The surface that the binder covers on this target, a rhodanese domain-containing protein from bacteria, is mostly greasy. Leucine, valine and phenylalanine side chains from a helix and a strand form its middle, a proline-rich loop borders it, and a few charged or polar residues sit around the edge. The binder is a nanobody, a single antibody domain that makes contact mainly through three variable loops, CDR1, CDR2 and CDR3. Every structure and every outcome described here comes from a model's prediction, and none has been tested by experiment. Residues are numbered in order along each chain as shown.

Target sequence: MGLKELFSPIPNISAADAKKYAEEHHEGDFVLLDVRQPMEYRHSHIPGAKLIPLPELFERVNELDLKKPVLVY

Starting nanobody sequence: QVKLEESGGGSVQTGGSLRLTCAASGRTSGISMMGWFRQAPGKEREFVSGIDRMGNILGYADSVKGRFTISRDNAKNTVDLQMNSLKPEDTAIYYCAAIVLLGLGRLVLLSLYWGQGTQVTVSS

Predicted starting complex, target first:
Amino acid sequence: MGLKELFSPIPNISAADAKKYAEEHHEGDFVLLDVRQPMEYRHSHIPGAKLIPLPELFERVNELDLKKPVLVY
Amino acid sequence: QVKLEESGGGSVQTGGSLRLTCAASGRTSGISMMGWFRQAPGKEREFVSGIDRMGNILGYADSVKGRFTISRDNAKNTVDLQMNSLKPEDTAIYYCAAIVLLGLGRLVLLSLYWGQGTQVTVSS
């Protein structure tokens, strides 16, 4: 395990890809997690997405239903 | 896929110091965030501090701010919590946690891993 593994970029999907996934799956079968800033969320977001800005995610992780797939955009 | 092992817990008197270490092993390449939570008897597990893959500190609980310092040692794949000026209220089981983000094609999935916990006891 090298140093680079701890600094690997955080993957994410585009809002368009997340929206397509949400349109193709039943509401309630996944958690859609918006990690953008609050202003971006208020401007527009995918219906049903939960907002946790990325800097707050670790502290607020217990707000997520981790028994479901969590999709991050 | 990721194993977290805590060390450094124990008993100290009020005003003392301890240093907790969390060592990550296994498939650590996807770890985006690591840090510490604690659970006192009869209370819910609470956030203590976190640090991301770039070394940015993700915050401190108000109750520990100014007394606890989180840091990382990239050569050892460890995250440490230096706990100074300990109080009886800091008595808890301290848990290391890690958030892993995994890319699967066009999807990103989030996983959460926990260590077994290490007891910290601060006597009056």

In the starting model, the long CDR3 loop covers most of the surface. Its Ile99, Leu110 and Leu112 meet the target's helix residues Leu57, Phe58 and Val61 and the nearby Leu66, Val70 and Val72. CDR1 and CDR2 add contacts around the target's Phe58. Each step below changes the parent sequence, meaning the best design so far.

Problem: Met33 in CDR1 rests against the target's Leu54, Leu57 and Phe58. What happens with Met33Ile, which swaps one greasy side chain for a stiffer, branched one?

Solution: The modelled interaction gets weaker, and the parent sequence keeps Met33. The model does not settle on a placement for Ile33, so the contacts cannot explain the result. One possibility is that the branched side chain fits less easily among these three residues than slender methionine does.

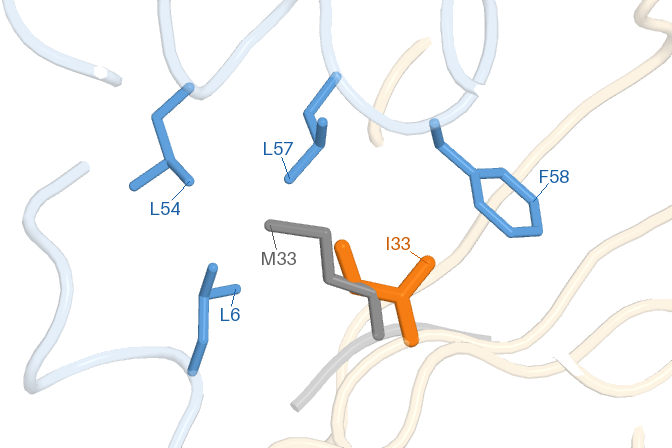
Met33Ile in CDR1, with the target's Leu6, Leu54, Leu57 and Phe58; the old side chain is gray, the new one orange and the target blue. Only one of the repeated predictions is pictured each time, with dashes for its possible hydrogen bonds; the text counts only contacts that most of the models share.

Problem: Two CDR3 residues change together. Ala97 touches the target's Phe58, and Arg106 lies against the target's Asp17 and forms a salt bridge with it. What do Ala97Thr and Arg106Lys do as a pair?

Solution: The pair is predicted to be harmless, with no real gain either, so neither change is carried forward. Thr97 still touches Phe58. Lys106 stays beside Asp17, although the salt bridge no longer appears. Lysine keeps arginine's positive charge, which probably helps it remain acceptable next to an acidic residue.

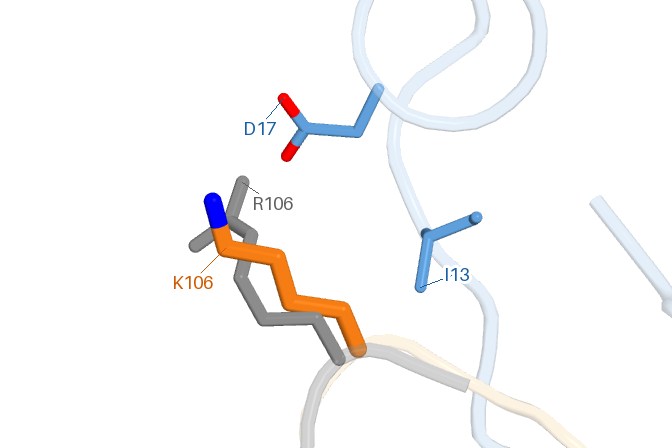
Arg106Lys in CDR3, with the target's Ile13 and Asp17.

Problem: In CDR1, Thr28 has no lasting contact with the target, and Gly35 only grazes the target's Phe58. Can this region take the larger side chains of Thr28Phe and Gly35Ser?

Solution: Predicted affinity decreases, and both changes are dropped. Neither new side chain is placed reliably, so the contacts leave the cause open, and the pair cannot be split into its parts. Serine does add bulk and polarity where glycine has no side chain, which may be unwelcome so close to Phe58.

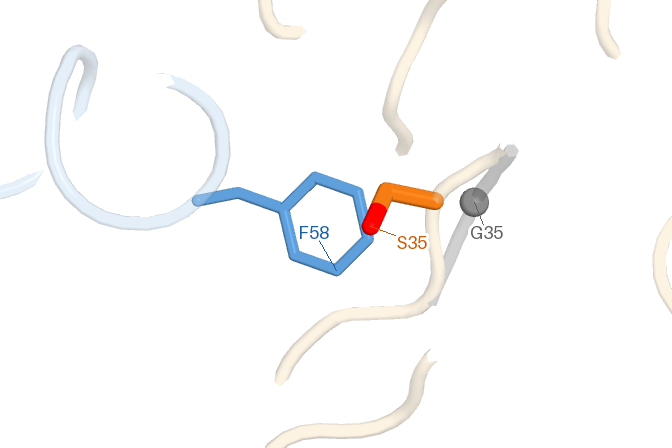
Gly35Ser in CDR1, laid onto the earlier design's pose, with the target's Phe58.

Problem: Thr28 and Ala97 are tried again with different replacements. Thr28 still reaches nothing on the target, and Ala97 still touches only Phe58. What do Thr28Ile and Ala97Arg bring together?

Solution: The modelled interaction gets stronger, and both changes enter the parent sequence. Ile28 makes no lasting contact. Arg97 stays against Phe58 and adds a hydrogen bond to the target's Asn62. The whole binder also shifts: Asp52 now meets Pro9, and Leu107 reaches Pro69 and Val70, while Ile99 leaves Leu57, Arg106 gives up its salt bridge with Asp17, and Val108 loses its backbone hydrogen bond to Val72. The longer, polar arginine is the likelier contributor, but the two changes are not separated here.

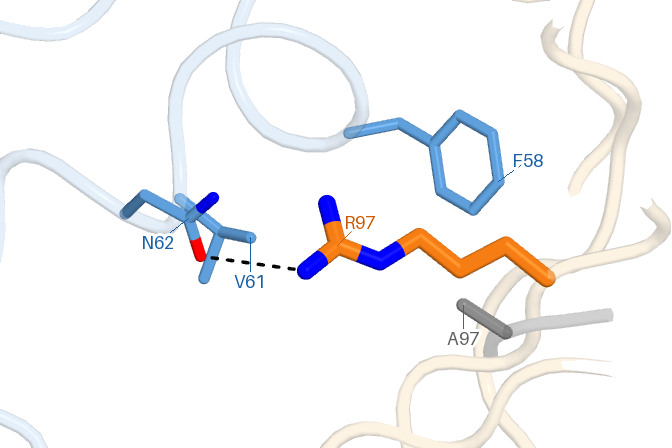
Ala97Arg in CDR3, with the target's Phe58, Val61 and Asn62.

Problem: Arg97 now contacts the target's Phe58 and Asn62, and Leu110, also in CDR3, sits against the target's Leu66 and Val70. What follows from Arg97Ala combined with Leu110Met?

Solution: Together they are predicted to be very harmful, and the parent sequence stays as it is. Ala97 keeps Phe58 but loses the hydrogen bond to Asn62. Met110 actually touches more, meeting Leu57, Leu64 and Val70, and its backbone bonds to that of Val70. The binder shifts again, with Asp52 leaving Pro9 and Leu107 leaving Pro69 and Val70. Losing arginine's polar reach is a plausible cause, though the pairing leaves this unproven.

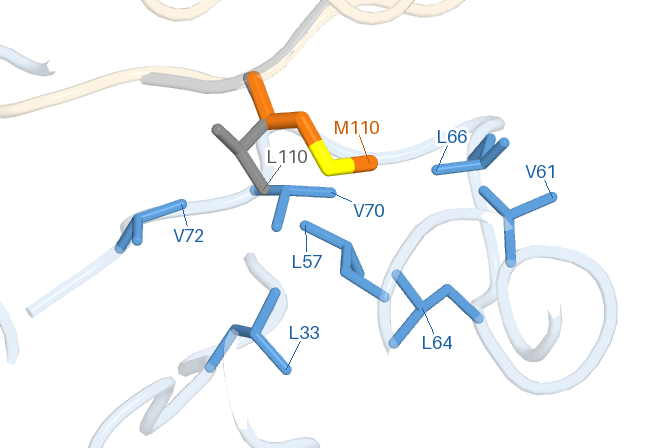
Leu110Met in CDR3, with the old binder laid onto the new pose, beside the target's Leu33, Leu57, Val61, Leu64, Leu66, Val70 and Val72.

Problem: Leu110 is still in place, against the target's Leu66 and Val70. Does the larger, aromatic side chain of Leu110Phe suit this greasy spot?

Solution: Predicted affinity increases, and because this change is made alone, the credit belongs to it. Phe110 joins the parent sequence. It keeps Leu66 and Val70 and adds the target's Leu57 and Val61, while Arg53 in CDR2 gains a hydrogen bond to the backbone of Glu5. A bigger greasy side chain probably fills more of the space between the target's helix and strand.

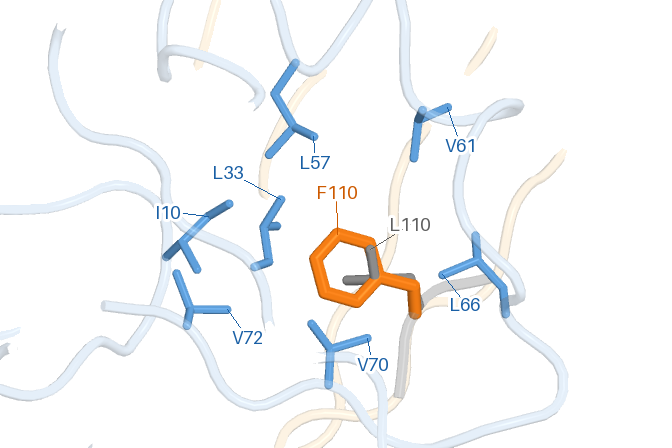
Leu110Phe in CDR3, with the target's Ile10, Leu33, Leu57, Val61, Leu66, Val70 and Val72.

Problem: Gly50 in CDR2 brushes the target's Phe58, and Leu107 in CDR3 lies among the target's Tyr21, Pro69, Val70 and Leu71. Can either place hold an acid, as Gly50Asp and Leu107Asp would require?

Solution: The modelled interaction gets much weaker, and neither aspartate is kept. The model gives no dependable position for either one, so the new contacts are unknown. A negative charge generally sits badly against greasy side chains, and both sites face such residues, but the step cannot say which change costs more.

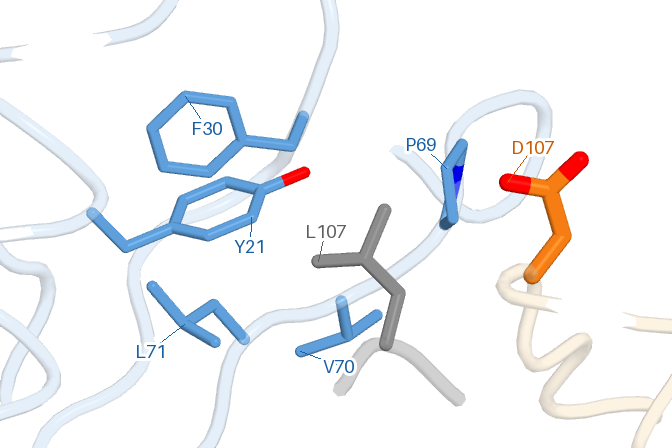
Leu107Asp in CDR3, laid onto the earlier design's pose, with the target's Tyr21, Phe30, Pro69, Val70 and Leu71.

Problem: Met54 in CDR2 rests on the target's Leu6 and Phe7. What if Met54Asn puts a shorter, polar side chain there?

Solution: The change is predicted to be harmless, leaving affinity about where it was, and Met54 stays. Asn54 gives up the greasy contacts but forms a hydrogen bond to the backbone of Phe7. Meanwhile, neighbouring Arg53 loses its hydrogen bonds to the backbones of Glu5 and Ser8. The polar gain and the other losses may roughly cancel.

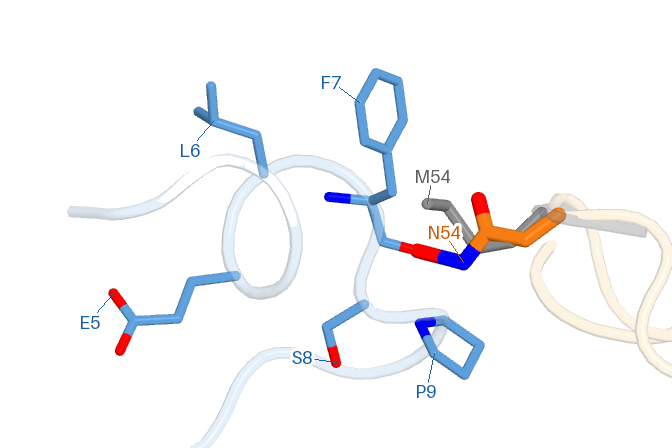
Met54Asn in CDR2, with the target's Glu5, Leu6, Phe7, Ser8 and Pro9.

Problem: Asn56 in CDR2 has no lasting contact with the target. Would Asn56Arg, with its longer reach and positive charge, find something to hold?

Solution: It does find a partner, yet predicted affinity hardly moves, and the parent sequence keeps Asn56. Arg56 forms a hydrogen bond to the backbone of the target's Phe7, and Phe110 newly meets Ile10. Against that, Arg53 loses its hydrogen bonds to the backbones of Glu5 and Ser8 and its contact with Pro9. The new arginine may simply replace what the existing one was doing.

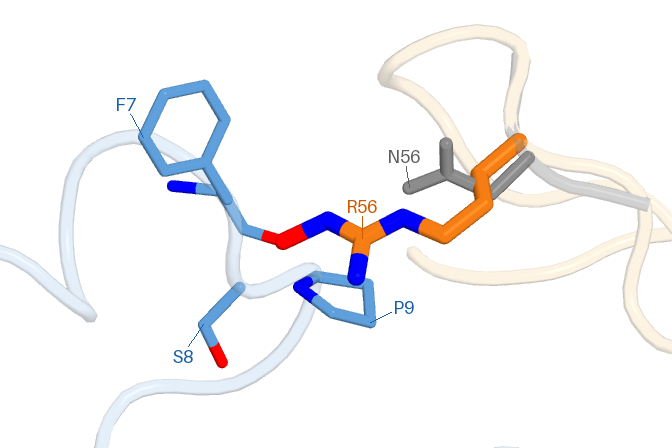
Asn56Arg in CDR2, with the target's Phe7, Ser8 and Pro9.

Problem: Ile99 in CDR3 sits against the target's Phe58 and Val61. How does the site respond to Ile99Pro?

Solution: This single change is predicted to be very harmful, and Ile99 remains. Pro99 has no reliable placement in the model, so the contacts do not show why. Proline is smaller than isoleucine and may fill the space beside Phe58 and Val61 less well.

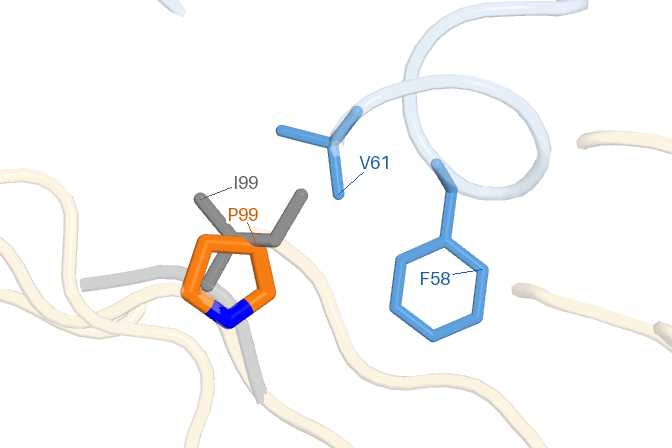
Ile99Pro in CDR3, laid onto the earlier design's pose, with the target's Phe58 and Val61.

Problem: Leu104 in CDR3 only skims the target's Pro69, while Leu107 contacts Tyr21, Pro69, Val70 and Leu71. What becomes of the interface if both are trimmed, as Leu104Val and Leu107Gly?

Solution: Predicted affinity decreases sharply, and both leucines stay. Val104 has no lasting contact, and Gly107 keeps only a faint touch on Val70 and Leu71. Arg53 also loses its hydrogen bond to the backbone of Glu5 and its contact with Pro9. Glycine has no side chain to cover the greasy patch, which probably matters, although the two changes are not tested apart.

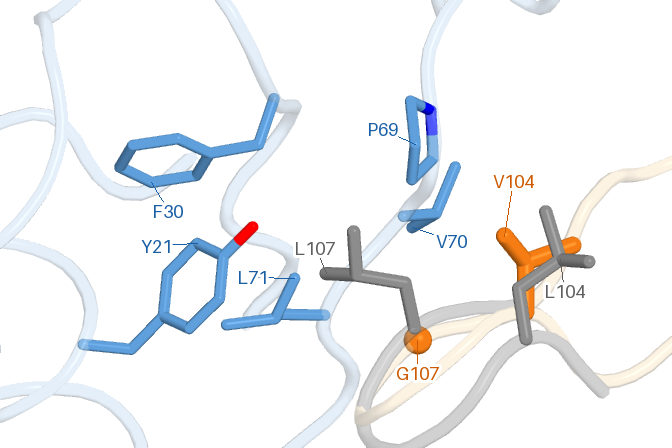
Leu104Val and Leu107Gly in CDR3, with the target's Tyr21, Phe30, Pro69, Val70 and Leu71.

Problem: Ile99 again faces the target's Phe58 and Val61. Does Ile99Tyr, larger and aromatic, make better use of that position?

Solution: The modelled interaction gets far weaker, and Ile99 is retained once more. Tyr99 cannot be placed with any assurance, so there are no new contacts to interpret. The likely difficulty is size: the space may be too tight for a ring of this length.

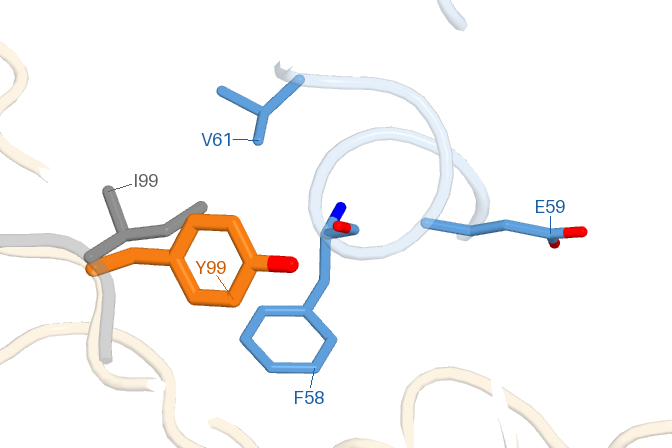
Ile99Tyr in CDR3, laid onto the earlier design's pose, with the target's Phe58, Glu59 and Val61.

Problem: Leu104, which only skims the target's Pro69, now changes alone. Does Leu104Met make a difference?

Solution: Almost none is predicted; the change is harmless, and the parent sequence is left alone. Met104 has no lasting contact. Arg53 loses its hydrogen bond to the backbone of Glu5, and Met54 moves off Leu6. A residue that contributes so little contact can probably be swapped for another greasy one at little cost.

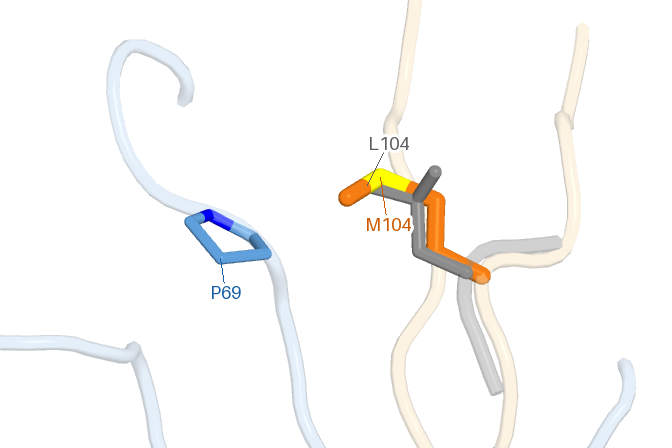
Leu104Met in CDR3, with the target's Pro69.

Problem: Ser32 in CDR1 forms a hydrogen bond to the backbone of the target's Pro9, and Leu101 in CDR3 rests on Ile10. What do Ser32Asn and Leu101Met do together along this loop?

Solution: The pair is predicted to be helpful, and both changes join the parent sequence. Asn32 keeps the hydrogen bond to Pro9, and Met101 touches Pro11 as well as Ile10. Elsewhere, Met54 gains Pro9, and Val108 and Phe110 both gain Val72, while Met33 leaves Ile10, and Asp52 and Arg53 lose their packing against Pro9. Long, greasy methionine may suit the loop's surface, but the gain belongs to the pair.

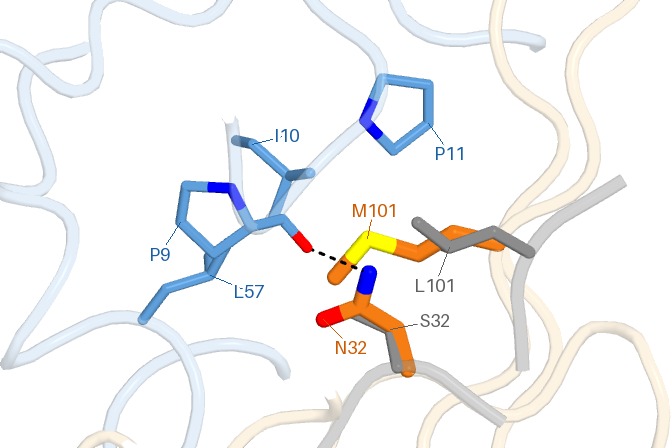
Ser32Asn in CDR1 and Leu101Met in CDR3, with the target's Pro9, Ile10, Pro11 and Leu57.

Problem: Arg53 in CDR2 forms hydrogen bonds to the backbones of the target's Glu5, Ser8 and Pro9. Can the shorter ring of Arg53His do the same job?

Solution: Not according to the model: predicted affinity decreases, and Arg53 stays. His53 keeps only the hydrogen bond to the backbone of Ser8 and rests against Pro9. Ile31 gains Ile10 and Pro11, but Asn32 loses its hydrogen bond to Pro9, and Phe110 leaves Val72. Histidine is shorter than arginine, which probably limits how much of this stretch it can reach.

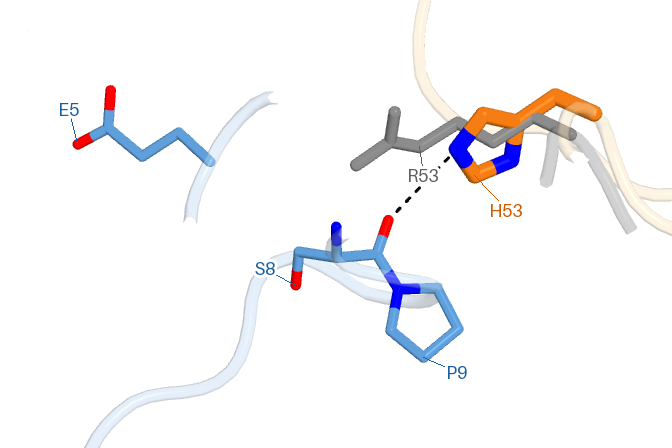
Arg53His in CDR2, with the target's Glu5, Ser8 and Pro9.

Problem: Met54 now meets the target's Phe7, Ser8 and Pro9, and Ile99 still meets Phe58 and Val61. What is the effect of Met54Asn together with Ile99Leu?

Solution: The combination is predicted to be very harmful, and neither change is kept. Asn54 has no lasting contact this time. Leu99 touches the same two residues as Ile99 did, so its own contacts do not explain the drop. Other contacts go, including Met33 with Leu57, Met101 with Pro11 and the hydrogen bond from Arg53 to the backbone of Ser8. Since Met54Asn was harmless alone in an earlier parent sequence, Ile99Leu falls under suspicion, without proof.

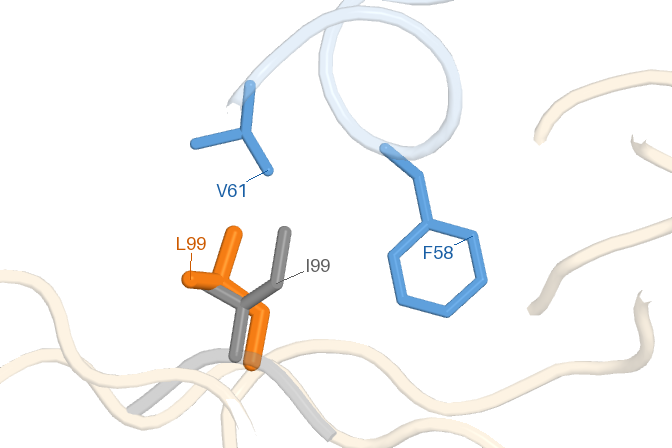
Ile99Leu in CDR3, with the target's Phe58 and Val61.

Problem: Arg106 has its salt bridge with the target's Asp17 again and also touches Tyr21. Phe110 meets Val61, Leu66, Val70 and Val72. How much is lost with Arg106Ala and Phe110Met?

Solution: Surprisingly little: predicted affinity stays about the same, and the parent sequence is unchanged. Ala106 still touches Tyr21 but has no charge to pair with Asp17. Met110 holds on to Leu66 and Val70 only, and Met54 leaves Phe7. Methionine is still large and greasy, which may be enough at position 110, though two opposing effects could also be hidden in the pair.

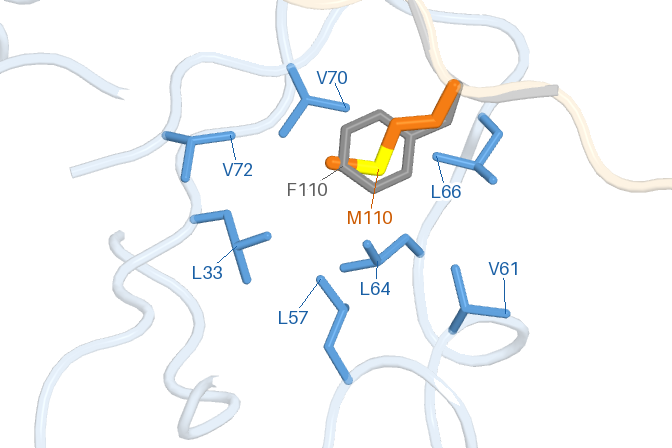
Phe110Met in CDR3, with the target's Leu33, Leu57, Val61, Leu64, Leu66, Val70 and Val72.

Problem: Met33 lies against the target's Leu57 and Phe58, and Arg106 pairs with Asp17 and touches Tyr21. What if Met33Glu and Arg106Asn are made together?

Solution: The modelled interaction gets much weaker, and both changes are rejected. Glu33 keeps Phe58 but not Leu57, and Asn106 has only faint contact with Ile13, Val70 and Leu71. Asn32 trades its hydrogen bond to the backbone of Pro9 for one to Leu6, and Arg53 loses its bond to Ser8. A negative charge beside greasy Phe58 is the likelier problem, since losing the arginine in the previous step came at no predicted cost, but the pair leaves room for doubt.

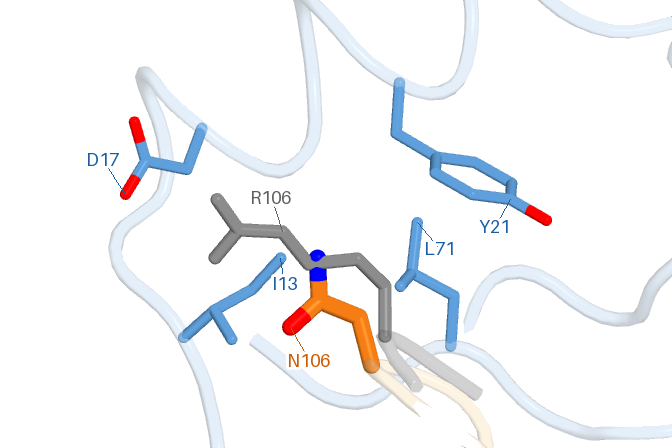
Arg106Asn in CDR3, with the target's Ile13, Asp17, Tyr21 and Leu71.

Problem: Asn32 forms its hydrogen bond to the backbone of the target's Pro9, and Gly35 grazes Phe58. Can CDR1 accept greasy, branched side chains at both places, as Asn32Ile and Gly35Ile?

Solution: The pair is predicted to be very harmful, and the parent sequence stands. Neither isoleucine is placed with confidence, so the contacts offer no direct explanation. Isoleucine's side chain cannot form the hydrogen bond that asparagine's does, which may be part of the cost; the added bulk at position 35 may be another part.

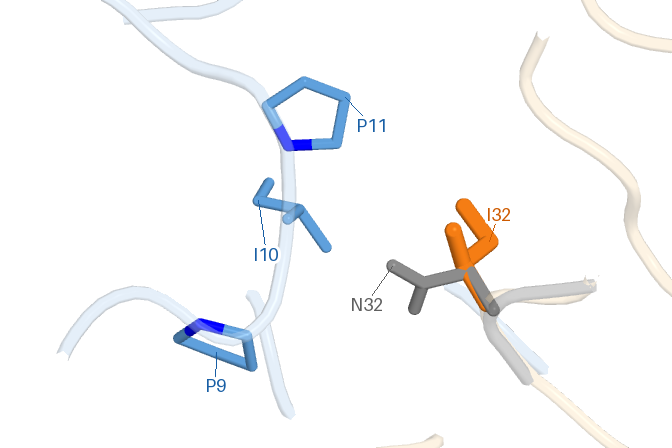
Asn32Ile in CDR1, laid onto the earlier design's pose, with the target's Pro9, Ile10 and Pro11.

The best design overall therefore carries Thr28Ile, Ser32Asn, Ala97Arg, Leu101Met and Leu110Phe, and its predicted affinity is far higher than that of the starting nanobody.

Final nanobody sequence: QVKLEESGGGSVQTGGSLRLTCAASGRISGINMMGWFRQAPGKEREFVSGIDRMGNILGYADSVKGRFTISRDNAKNTVDLQMNSLKPEDTAIYYCRAIVMLGLGRLVLFSLYWGQGTQVTVSS

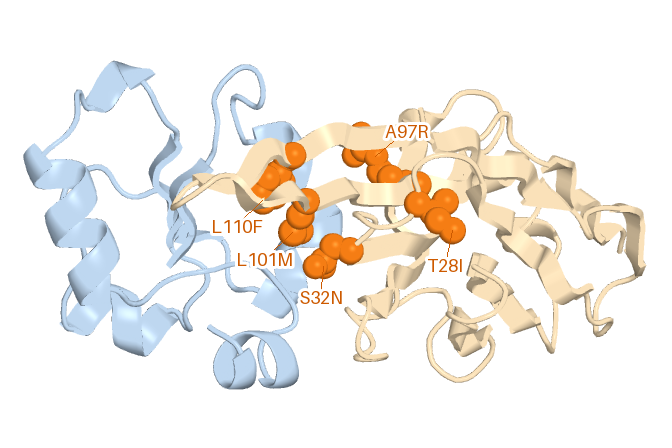
The whole final complex, with the target in pale blue, the binder in pale orange and the side chains that differ from the start as orange spheres.

What does this target want from a binder? The predictions favor a greasy centre with polar contacts around it. At position 110, a large greasy side chain does best: phenylalanine improves on leucine, and methionine looks tolerable in the one pair that tests it against phenylalanine. Position 99 favors isoleucine, since proline and tyrosine each fail alone and leucine fails in a pair. Position 33 favors methionine over isoleucine, and probably over glutamate. Position 107 appears to need its leucine, because aspartate and glycine both appear in pairs that do much worse.

Around that centre, the predictions favor arginine at position 53, where it can reach the backbone of the target's Glu5-to-Pro9 stretch, and a side chain at position 32 that can form a hydrogen bond to Pro9. Arginine at 97, beside Phe58 and Asn62, and methionine at 101, on Ile10 and Pro11, both belong to successful pairs, so their separate shares are unknown. Arg106 makes a sensible partner for Asp17, yet lysine and alanine there, each tested in a pair, cost little.

The things to avoid are negative charge facing the greasy centre, loss of the side chain at 107, and probably added bulk at Gly35, though that last warning rests only on pairs. Positions 54, 56 and 104 are more forgiving: their single changes made little predicted difference, and new contacts there did not by themselves promise a stronger interaction.